# Side-Chain Substitutions at a Modelled Interface with the Phosphatase CheX

The target is the chemotaxis phosphatase CheX from *Hydrogenimonas thermophila*, and the binder is a 64-residue miniprotein.

Target sequence: MKDIIILSVKEYSDIYFSEDIEIVEKIEFEKCKCVKILLSGAKNFFLVLRVSDESLTKMSKKLFGIVNEDMKIDLIKEMLNIIAGNIQTKLNKGYELSLPILCDKCKVKNGLFFKNSILEIAVSIQKQ

Starting binder, the first baseline: MSRLERLTIEAIEAIEGDPMFYYLHKALEKLLPIVRSGKIPVDDEPGENGLELVIELGRKRAAQ

Predicted starting complex, target first:
């Protein structure tokens, strides 16, 4: 599962930002947004994505030239939708995706942490 | 019409109706009135490069 997540995040970063992304030991988030998506199949689980507010600002500037809070919400939902779609394809077991849902707090202690010049993100799995 | 406005319209058209870009399409629909209002600096090159990428991605998927 971890290798599939790593490949899926790397694909996203390559396509949208032409940058590789590295796994890091930990990121301390001061401000972030959190979204989750349900993958339903052989086992049901939530994929949880946290993105630092600084990263969403950089993404918004790079893609649109402006910074807008409503568009940051659209961006993190789109980001999770794509990463989850990449994971879905690699699972090869007929998983279905829900719509992304905003989470109230970014409290995930564990997960895979990724960093490059634009992105500081955490990806984790939660049982339904 | 400014180049930024043309690119925004082209990006919306390139991804419209594609579920892979559902939220990106929503973001671009919010961007268009802002671009039309003239509130964005005329020389914002990063936004143009991002919109050109979106156009390319949308057109590639539509051609499959």
């Amino acid at each position: 599962m971890k290798d599939i997540i790593i490949l899926s995040v790397k694909e996203y970063s390559d396509i949208y930002f032409s940058e590789d992304i590295e796994i890091v030991e930990k990121i301390e988030f001061e401000k972030c947004k959190c979204v989750k998506i349900l993958l339903s199949g052989a086992k049901n689980f939530f994929l949880v994505l946290r993105v630092s507010d600084e990263s969403l600002t950089k993404m918004s500037k790079k893609l649109f030239g402006i910074v807008n809070e409503d568009m940051k919400i659209d961006l993190i939902k789109e980001m999770l939708n794509i990463i989850a779609g990449n994971i879905q394809t690699k699972l090869n077991k007929g998983y279905e995706l829900s719509l992304p849902i905003l989470c109230d707090k970014c409290k995930v202690k564990n997960g895979l942490f990724f960093k490059n010049s634009i992105l500081e993100i955490a990806v984790s799995i939660q049982k339904q | 019409m400014s180049r930024l406005e043309r690119l925004t319209i082209e990006a919306i058209e390139a991804i419209e109706g594609d579920p892979m870009f559902y939220y990106l399409h929503k973001a671009l629909e919010k961007l268009l009135p802002i671009v039309r209002s003239g509130k964005i600096p005329v020389d914002d090159e990063p936004g143009e490069n991002g919109l050109e990428l979106v156009i390319e991605l949308g057109r590639k998927r539509a051609a499959q």

The structures below, and the verdicts on binding, are all outputs of structure prediction; none of them has been measured.

## Helix 2 against Asp74 and Glu78

The first step is A27I, in the binder's helix 2. It ranks level with the baseline, so Ala27 stays. In the baseline, Ala27 lies against the target's Phe64 and Asp74, and its backbone hydrogen-bonds to Asp74. Ile27 keeps both neighbors and adds Leu75, but the backbone hydrogen bond is gone. Nearby, the binder's Lys30 gains a salt bridge with Asp70 and loses its contact with Met71. The extra nonpolar surface probably offsets the lost hydrogen bond.

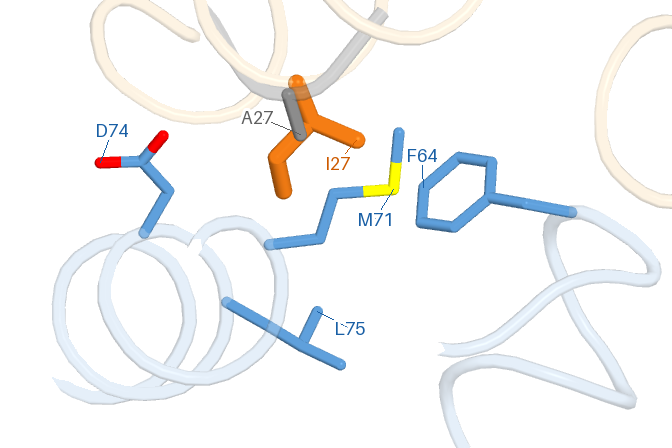
Close-up of A27I, with the old side chain in gray, the new one in orange and the target's Phe64, Met71, Asp74 and Leu75 in blue. Throughout, dashed lines are the polar contacts of just the one model drawn; the text goes by what most predictions agree on, which may be fewer bonds.

The next substitution, Y23F, removes a hydroxyl group one helical turn earlier. It scores neither above nor below the baseline and is not carried forward. Tyr23 sits among the target's Asp74, Lys77, Glu78 and Pro100, with its backbone hydrogen-bonded to Glu78. Phe23 keeps all of this and also reaches Leu99. The aromatic ring, common to both residues, likely matters more here than the hydroxyl.

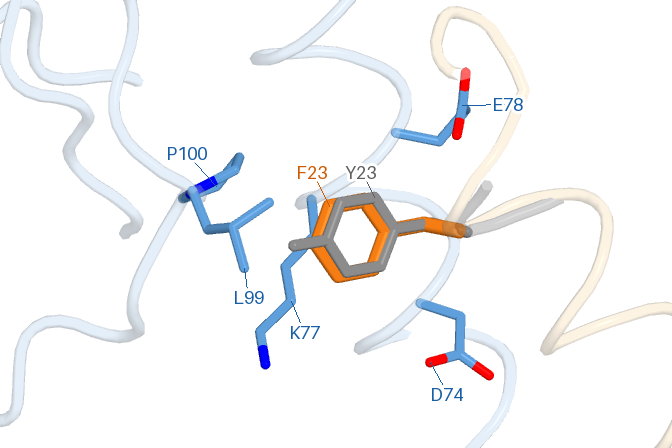
Close-up of Y23F with the target's Asp74, Lys77, Glu78, Leu99 and Pro100.

## The approach to helix 2 and the Ile66 contact

F21V changes a loop residue just before helix 2. It ranks worse than the baseline, and Phe21 is retained. Phe21 only grazes the target's Tyr16 and Glu78, and so does Val21. The larger differences lie elsewhere: Tyr22 gains a backbone hydrogen bond to Glu78, while on helix 3 Leu53 loses Tyr16 and Leu57 loses Ile15. One inference is that the bulk of Phe21 helps to hold the binder in place, so that a smaller side chain weakens contacts at a distance.

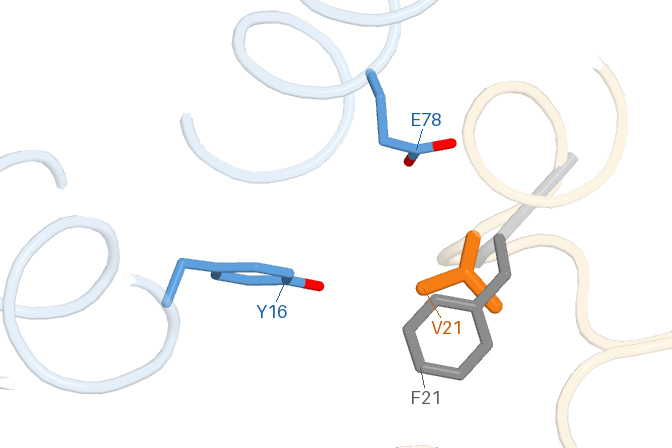
Close-up of F21V with the target's Tyr16 and Glu78.

I40V trims one carbon from a side chain in the loop after helix 2. It is computed to be neither favorable nor unfavorable, and the baseline keeps Ile40. That residue rests on the target's Ile66, its only partner; Val40 is left with a marginal touch. Since the two side chains are both nonpolar and close in size, the lost contact is probably worth little.

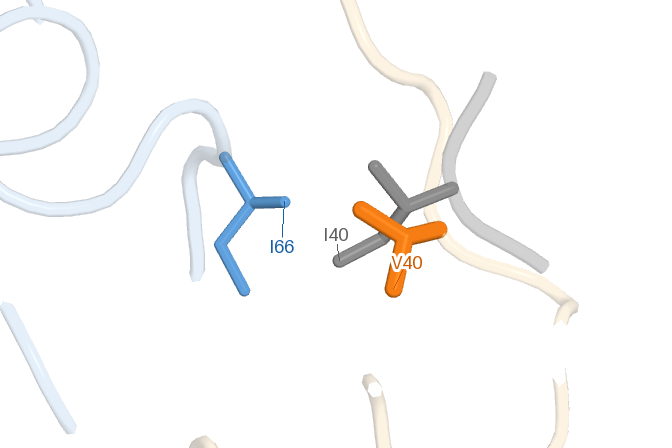
Close-up of I40V with the target's Ile66.

F21I returns to the loop before helix 2 with a branched side chain larger than valine. It is predicted to bind more weakly than the baseline, which again keeps Phe21. Ile21 settles more firmly against Glu78 than Phe21 does but no longer reaches Tyr16. Tyr22 again gains its backbone hydrogen bond to Glu78, and Leu57 again loses Ile15. A better local contact therefore does not rescue the design, and the missing aromatic bulk remains a plausible reason.

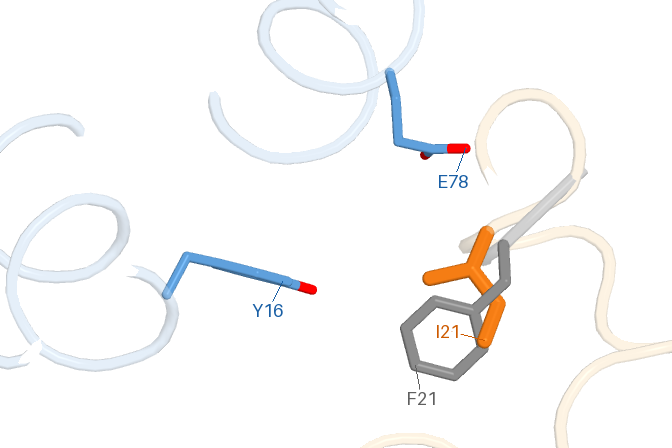
Close-up of F21I with the target's Tyr16 and Glu78.

## Around Tyr16, from helix 3 to helix 2

L57F places an aromatic ring on helix 3, where Leu57 lies against the target's Ile15 and Tyr16. Its rank is about equal to the baseline's, and Leu57 remains. Phe57 touches the same two residues, while the neighboring Leu53 loses its contact with Tyr16. Both side chains are nonpolar and suit this surface; any gain from the larger ring may be cancelled by the loss at Leu53.

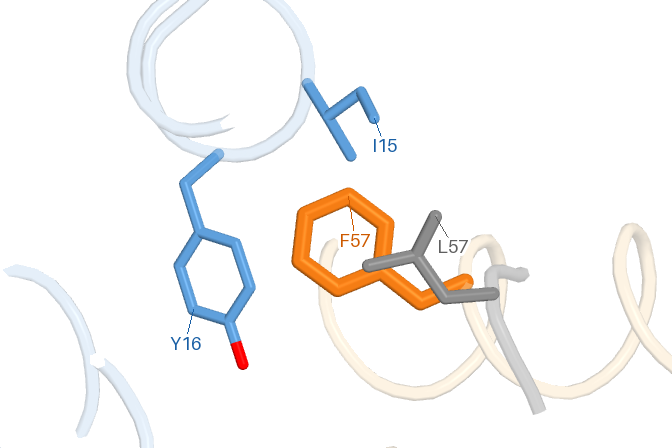
Close-up of L57F with the target's Ile15 and Tyr16.

L24Y enlarges a helix 2 residue. It is expected to be neither a stronger nor a weaker binder than the baseline, so Leu24 stays. Leu24 meets the target's Phe64 and Glu78, and its backbone hydrogen-bonds to Glu78. Tyr24 preserves that hydrogen bond and the Glu78 contact, gives up Phe64, and spreads over Tyr16, Leu63, Leu75 and Ile82. Tyr22 also gains a backbone hydrogen bond to Glu78. So many new contacts might suggest an improvement, and the contacts do not explain why none is predicted.

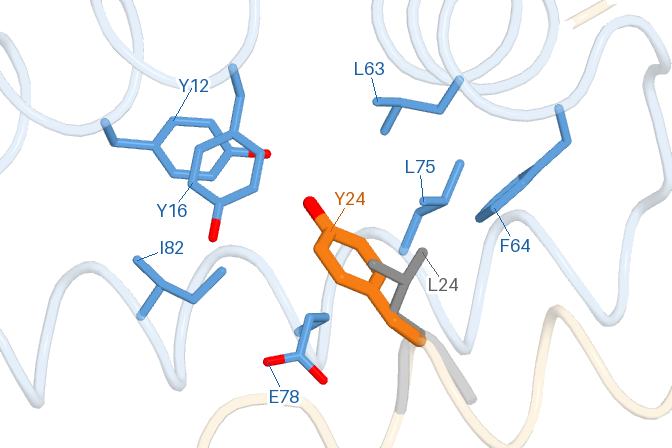
Close-up of L24Y with the target's Tyr12, Tyr16, Leu63, Phe64, Leu75, Glu78 and Ile82.

## The nonpolar patch of Phe64, Ile66 and Met71

L31F puts a phenyl ring in the middle of helix 2's contact surface. It ranks better than the baseline and becomes the new one. Leu31 and Phe31 lie against the same target residues: Phe64, Ile66 and Met71. Around them, Tyr23 exchanges Asp74 for Asn81, Leu24 loses Phe64 and Leu53 loses Tyr16. Because the neighbors lose more than they gain, the benefit most likely comes from position 31 itself, where a larger aromatic side chain can cover more of a nonpolar patch.

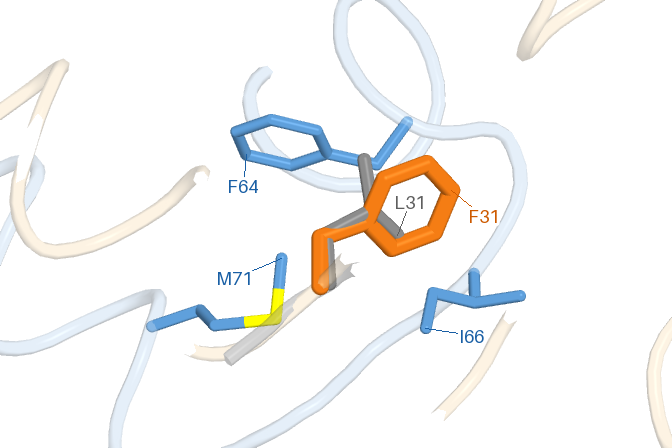
Close-up of L31F with the target's Phe64, Ile66 and Met71.

F21V is now tried again, in the baseline that carries Phe31. It scores below that baseline too, and Phe21 is kept. Val21, like Phe21, only skims Tyr16 and Glu78. Tyr22 gains the backbone hydrogen bond to Glu78, and Tyr23 moves back from Asn81 to Asp74. No helix 3 contact is newly lost this time, so the contacts alone do not account for the result. The reduced size at position 21 is the feature shared by all the substitutions tried there.

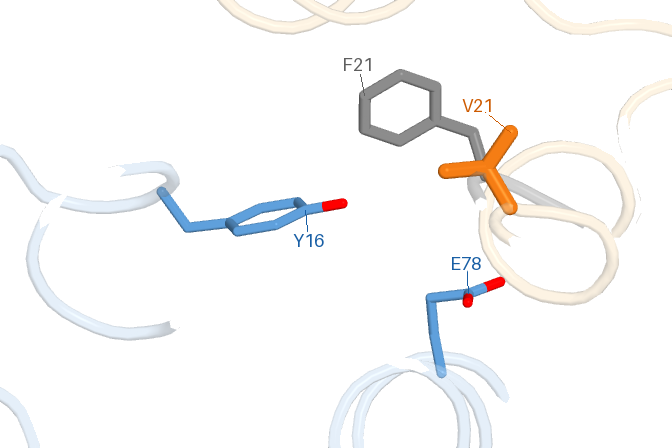
Close-up of F21V in the baseline carrying Phe31, with the target's Tyr16 and Glu78.

## The loop facing Gly65 and the start of helix 3

P46A replaces a proline at the start of helix 3. It is predicted to bind more tightly than the baseline and is carried forward, alongside Phe31. The residue itself has only slight contact with the target: Pro46 lies near Lys61, Lys62 and Gly65, and Ala46 adds Leu63 to that fringe. The clearer change is in the preceding loop, where Val42 now rests on Gly65 and Ile66 while Ile40 leaves Ile66. Tyr23 also regains Asp74. Losing proline's rigid ring may let the loop settle more closely, though this is only an inference.

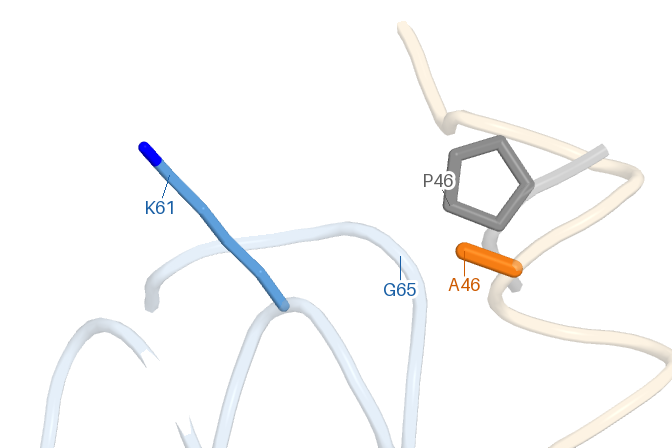
Close-up of P46A with the target's Lys61 and Gly65.

D43L exchanges a charged loop residue for a nonpolar one. It ranks far worse than the baseline, and Asp43 is restored. Asp43 lies against the target's Gly65 and pairs with it through a backbone-to-backbone hydrogen bond. Leu43 has no steady contact with the target, and Val42 loses both Gly65 and Ile66. Since the lost hydrogen bond does not involve the aspartate side chain, the likely problem is that the loop no longer holds its place with leucine there.

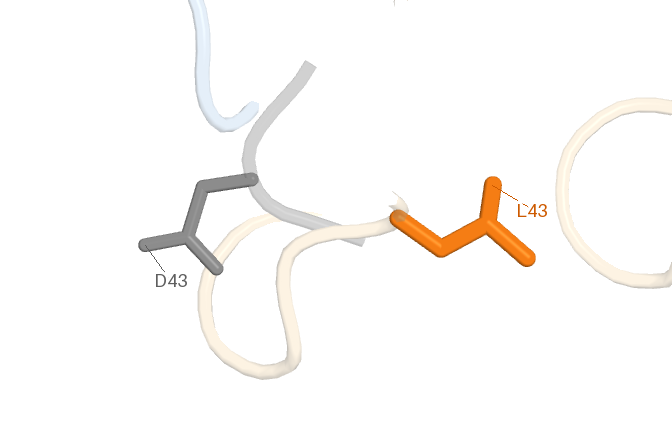
Close-up of D43L, with the old binder laid onto the new pose and no target residue close enough to be drawn.

P41A, two positions earlier in the same loop, removes another proline. It scores on a par with the baseline, and Pro41 stays. Pro41 and Ala41 alike come only marginally near the target's Ile66, and no other contact changes. With so little contact to lose, a neutral result is unsurprising.

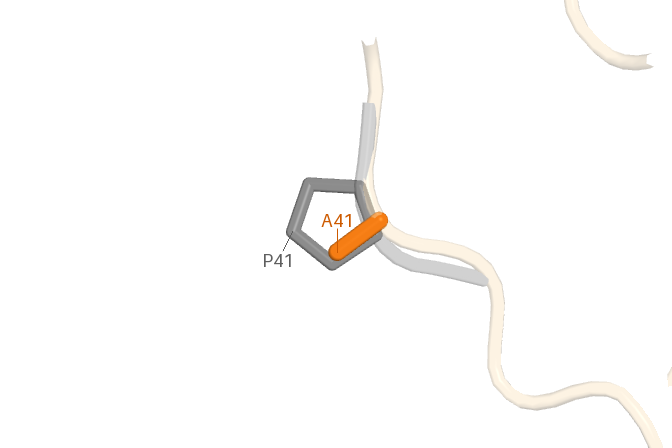
Close-up of P41A, with no target residue close enough to be drawn.

## Helix 2 from Tyr22 to Phe31

Y22V shortens a side chain at the beginning of helix 2. The prediction shows no real difference from the baseline, which keeps Tyr22. Tyrosine and valine both make only a glancing contact with the target's Glu78. The aromatic ring and hydroxyl of Tyr22 therefore seem to contribute little to this interface, unlike the bulk of its neighbor Phe21.

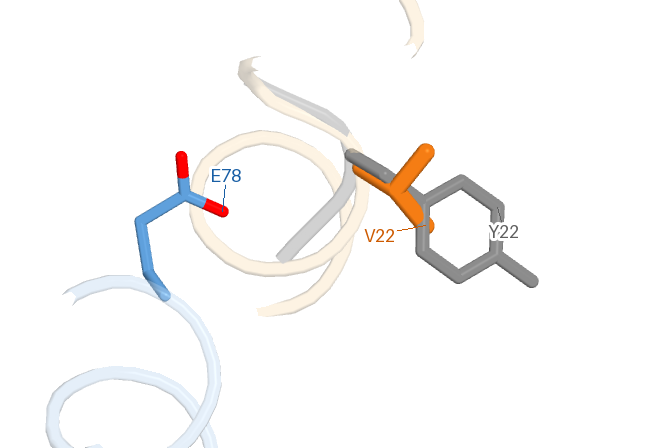
Close-up of Y22V with the target's Glu78.

F31K places a positive charge where the baseline has a phenyl ring. It is computed to be highly unfavorable, and Phe31 is kept. Lys31 stays against Phe64 and its side chain hydrogen-bonds to that residue's backbone, but Ile66 and Met71 are lost. Leu24 regains Phe64, which is not enough to compensate. A charged side chain is probably a poor match for this nonpolar patch, even with a hydrogen bond available.

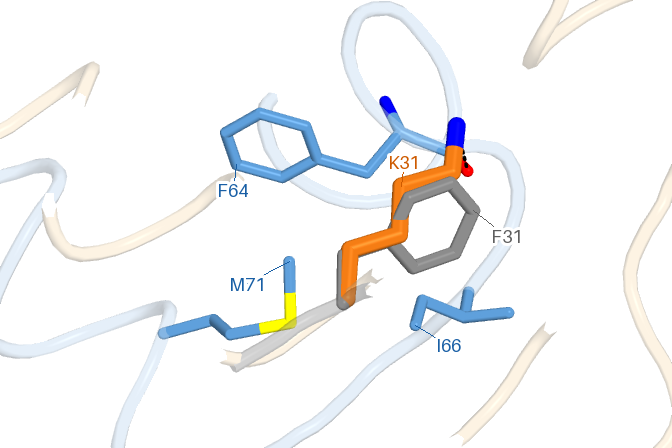
Close-up of F31K with the target's Phe64, Ile66 and Met71.

Y23R introduces arginine beside two acidic target residues, Asp74 and Glu78. It is expected to be a far weaker binder than the baseline, and Tyr23 remains. The model does not settle on a reliable placement for the variant, so its new contacts cannot be read. Tyr23, by contrast, touches Asp74, Lys77, Glu78 and Pro100. As phenylalanine is tolerated here, losing the aromatic ring is the likelier fault, and the chance of pairing with acidic groups does not make up for it.

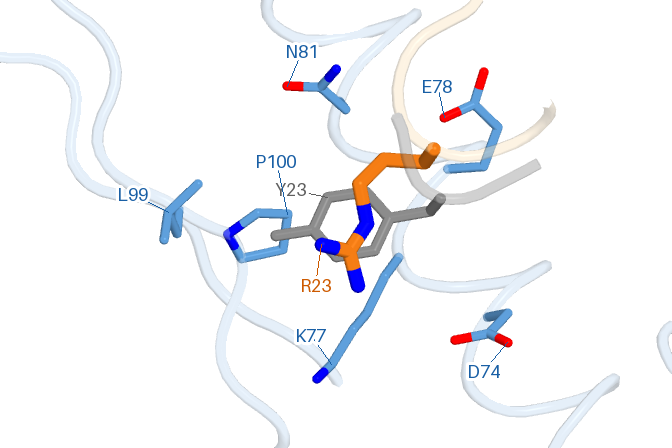
Close-up of Y23R with the target's Asp74, Lys77, Glu78, Asn81, Leu99 and Pro100.

## The glycines of helix 3 and their surroundings

G47R adds a long, charged side chain near the start of helix 3. It ranks far below the baseline, and Gly47 is retained. Gly47 merely brushes the target's Leu63, Phe64 and Gly65. Arg47 lies against Phe64 and Gly65, and its side chain hydrogen-bonds to the backbone of Gly65. Meanwhile Val42 loses Gly65 and Ile66, and Asp43 loses its backbone pairing with Gly65. The arginine is probably too large for this space and displaces the loop.

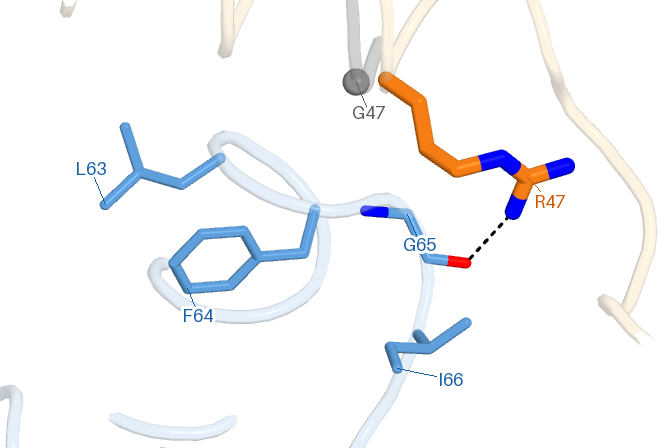
Close-up of G47R with the target's Leu63, Phe64, Gly65 and Ile66.

G50Y adds an aromatic side chain farther along helix 3. It is predicted to bind more weakly than the baseline, so Gly50 stays. Gly50 has faint contact with the target's Lys62 and Leu63, whereas Tyr50 covers Tyr16, Leu63 and Phe64. Leu24 gains Phe64, but Ala27 loses Phe64 and its backbone hydrogen bond to Asp74. The added bulk seems to push helix 2 out of its preferred position.

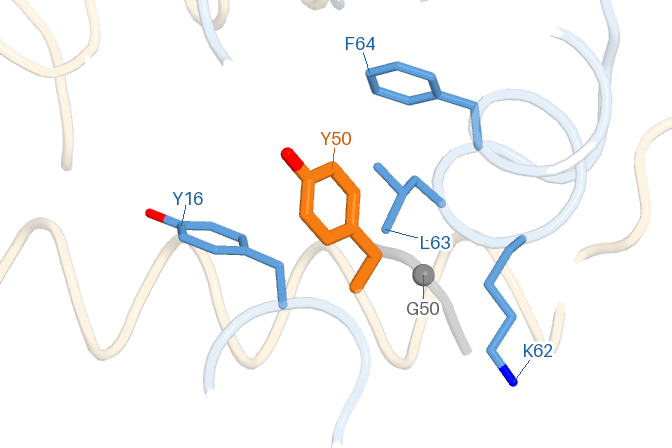
Close-up of G50Y with the target's Tyr16, Lys62, Leu63 and Phe64.

L24Y is repeated in the baseline that carries Phe31 and Ala46. Once more it ranks about the same, and Leu24 is kept. Here Leu24 contacts only Glu78, to which its backbone also hydrogen-bonds. Tyr24 retains both interactions and adds Tyr16, Leu63 and Phe64. As before, the wider contact brings no predicted gain, and the contacts do not show why.

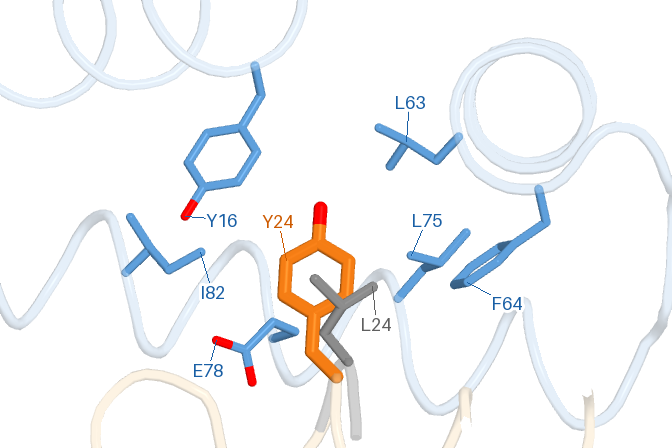
Close-up of L24Y in the baseline carrying Phe31 and Ala46, with the target's Tyr16, Leu63, Phe64, Leu75, Glu78 and Ile82.

A46Q tests a longer, polar side chain at the start of helix 3. It matches the baseline without surpassing it, and Ala46 remains. Gln46 stays at the same slight distance from the target's Lys61, Lys62, Leu63 and Gly65 as Ala46 does. The extra length and polarity appear to find no useful partner.

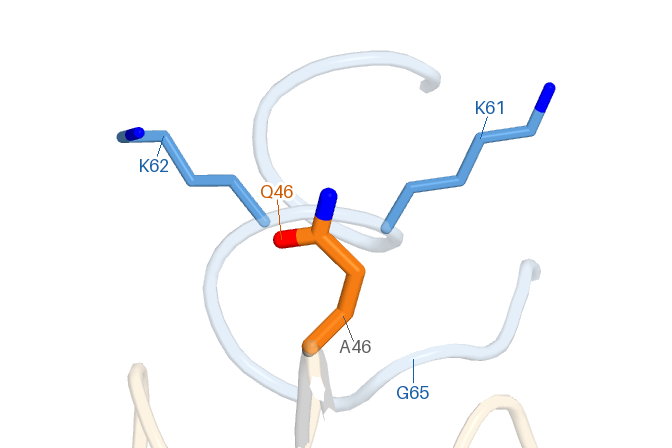
Close-up of A46Q with the target's Lys61, Lys62 and Gly65.

## The resulting design

The best design overall is the baseline carrying L31F and P46A, which ranks better than the starting binder. Its interface is modelled with confidence, but whether it binds in reality is unknown.

Best design: MSRLERLTIEAIEAIEGDPMFYYLHKALEKFLPIVRSGKIPVDDEAGENGLELVIELGRKRAAQ

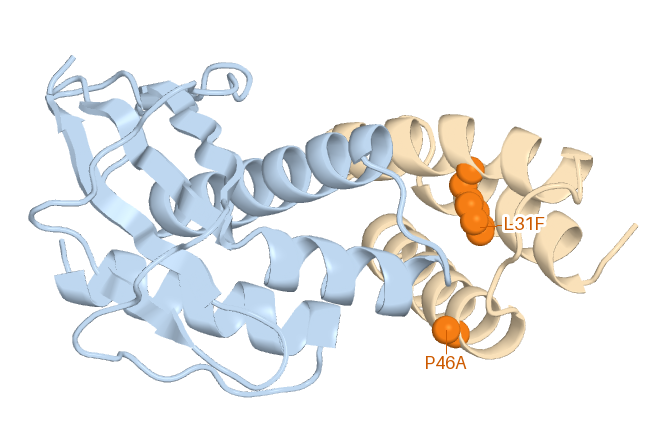
The whole final complex, with the target in pale blue, the binder in pale orange and the side chains that differ from the start as orange spheres.

## What CheX favors in a binder

The predictions favor a binder whose helix 2 presents a large aromatic side chain to Phe64, Ile66 and Met71. At position 31, phenylalanine is preferred to leucine, and lysine is strongly disfavored. Position 23, beside Asp74, Lys77, Glu78 and Pro100, also favors an aromatic ring: tyrosine and phenylalanine are equivalent, whereas arginine fares very badly despite the acidic neighbors. Phenylalanine is worth keeping at position 21, although its direct contact is slight and the reason less certain.

The loop facing Gly65 calls for restraint. Asp43 is best preserved along with its backbone pairing, and the glycines at 47 and 50 are best left small, since the bulky side chains tried there add contacts of their own but coincide with losses elsewhere. Position 46 favors alanine over proline, with glutamine equal to alanine.

Positions 22, 24, 27, 40, 41 and 57 tolerate the substitutions tried, which makes them less promising places to seek improvement by similar changes. Across the interface, a new contact or hydrogen bond is a poor guide by itself; the predictions favor changes that suit the local surface and leave the neighboring contacts in place.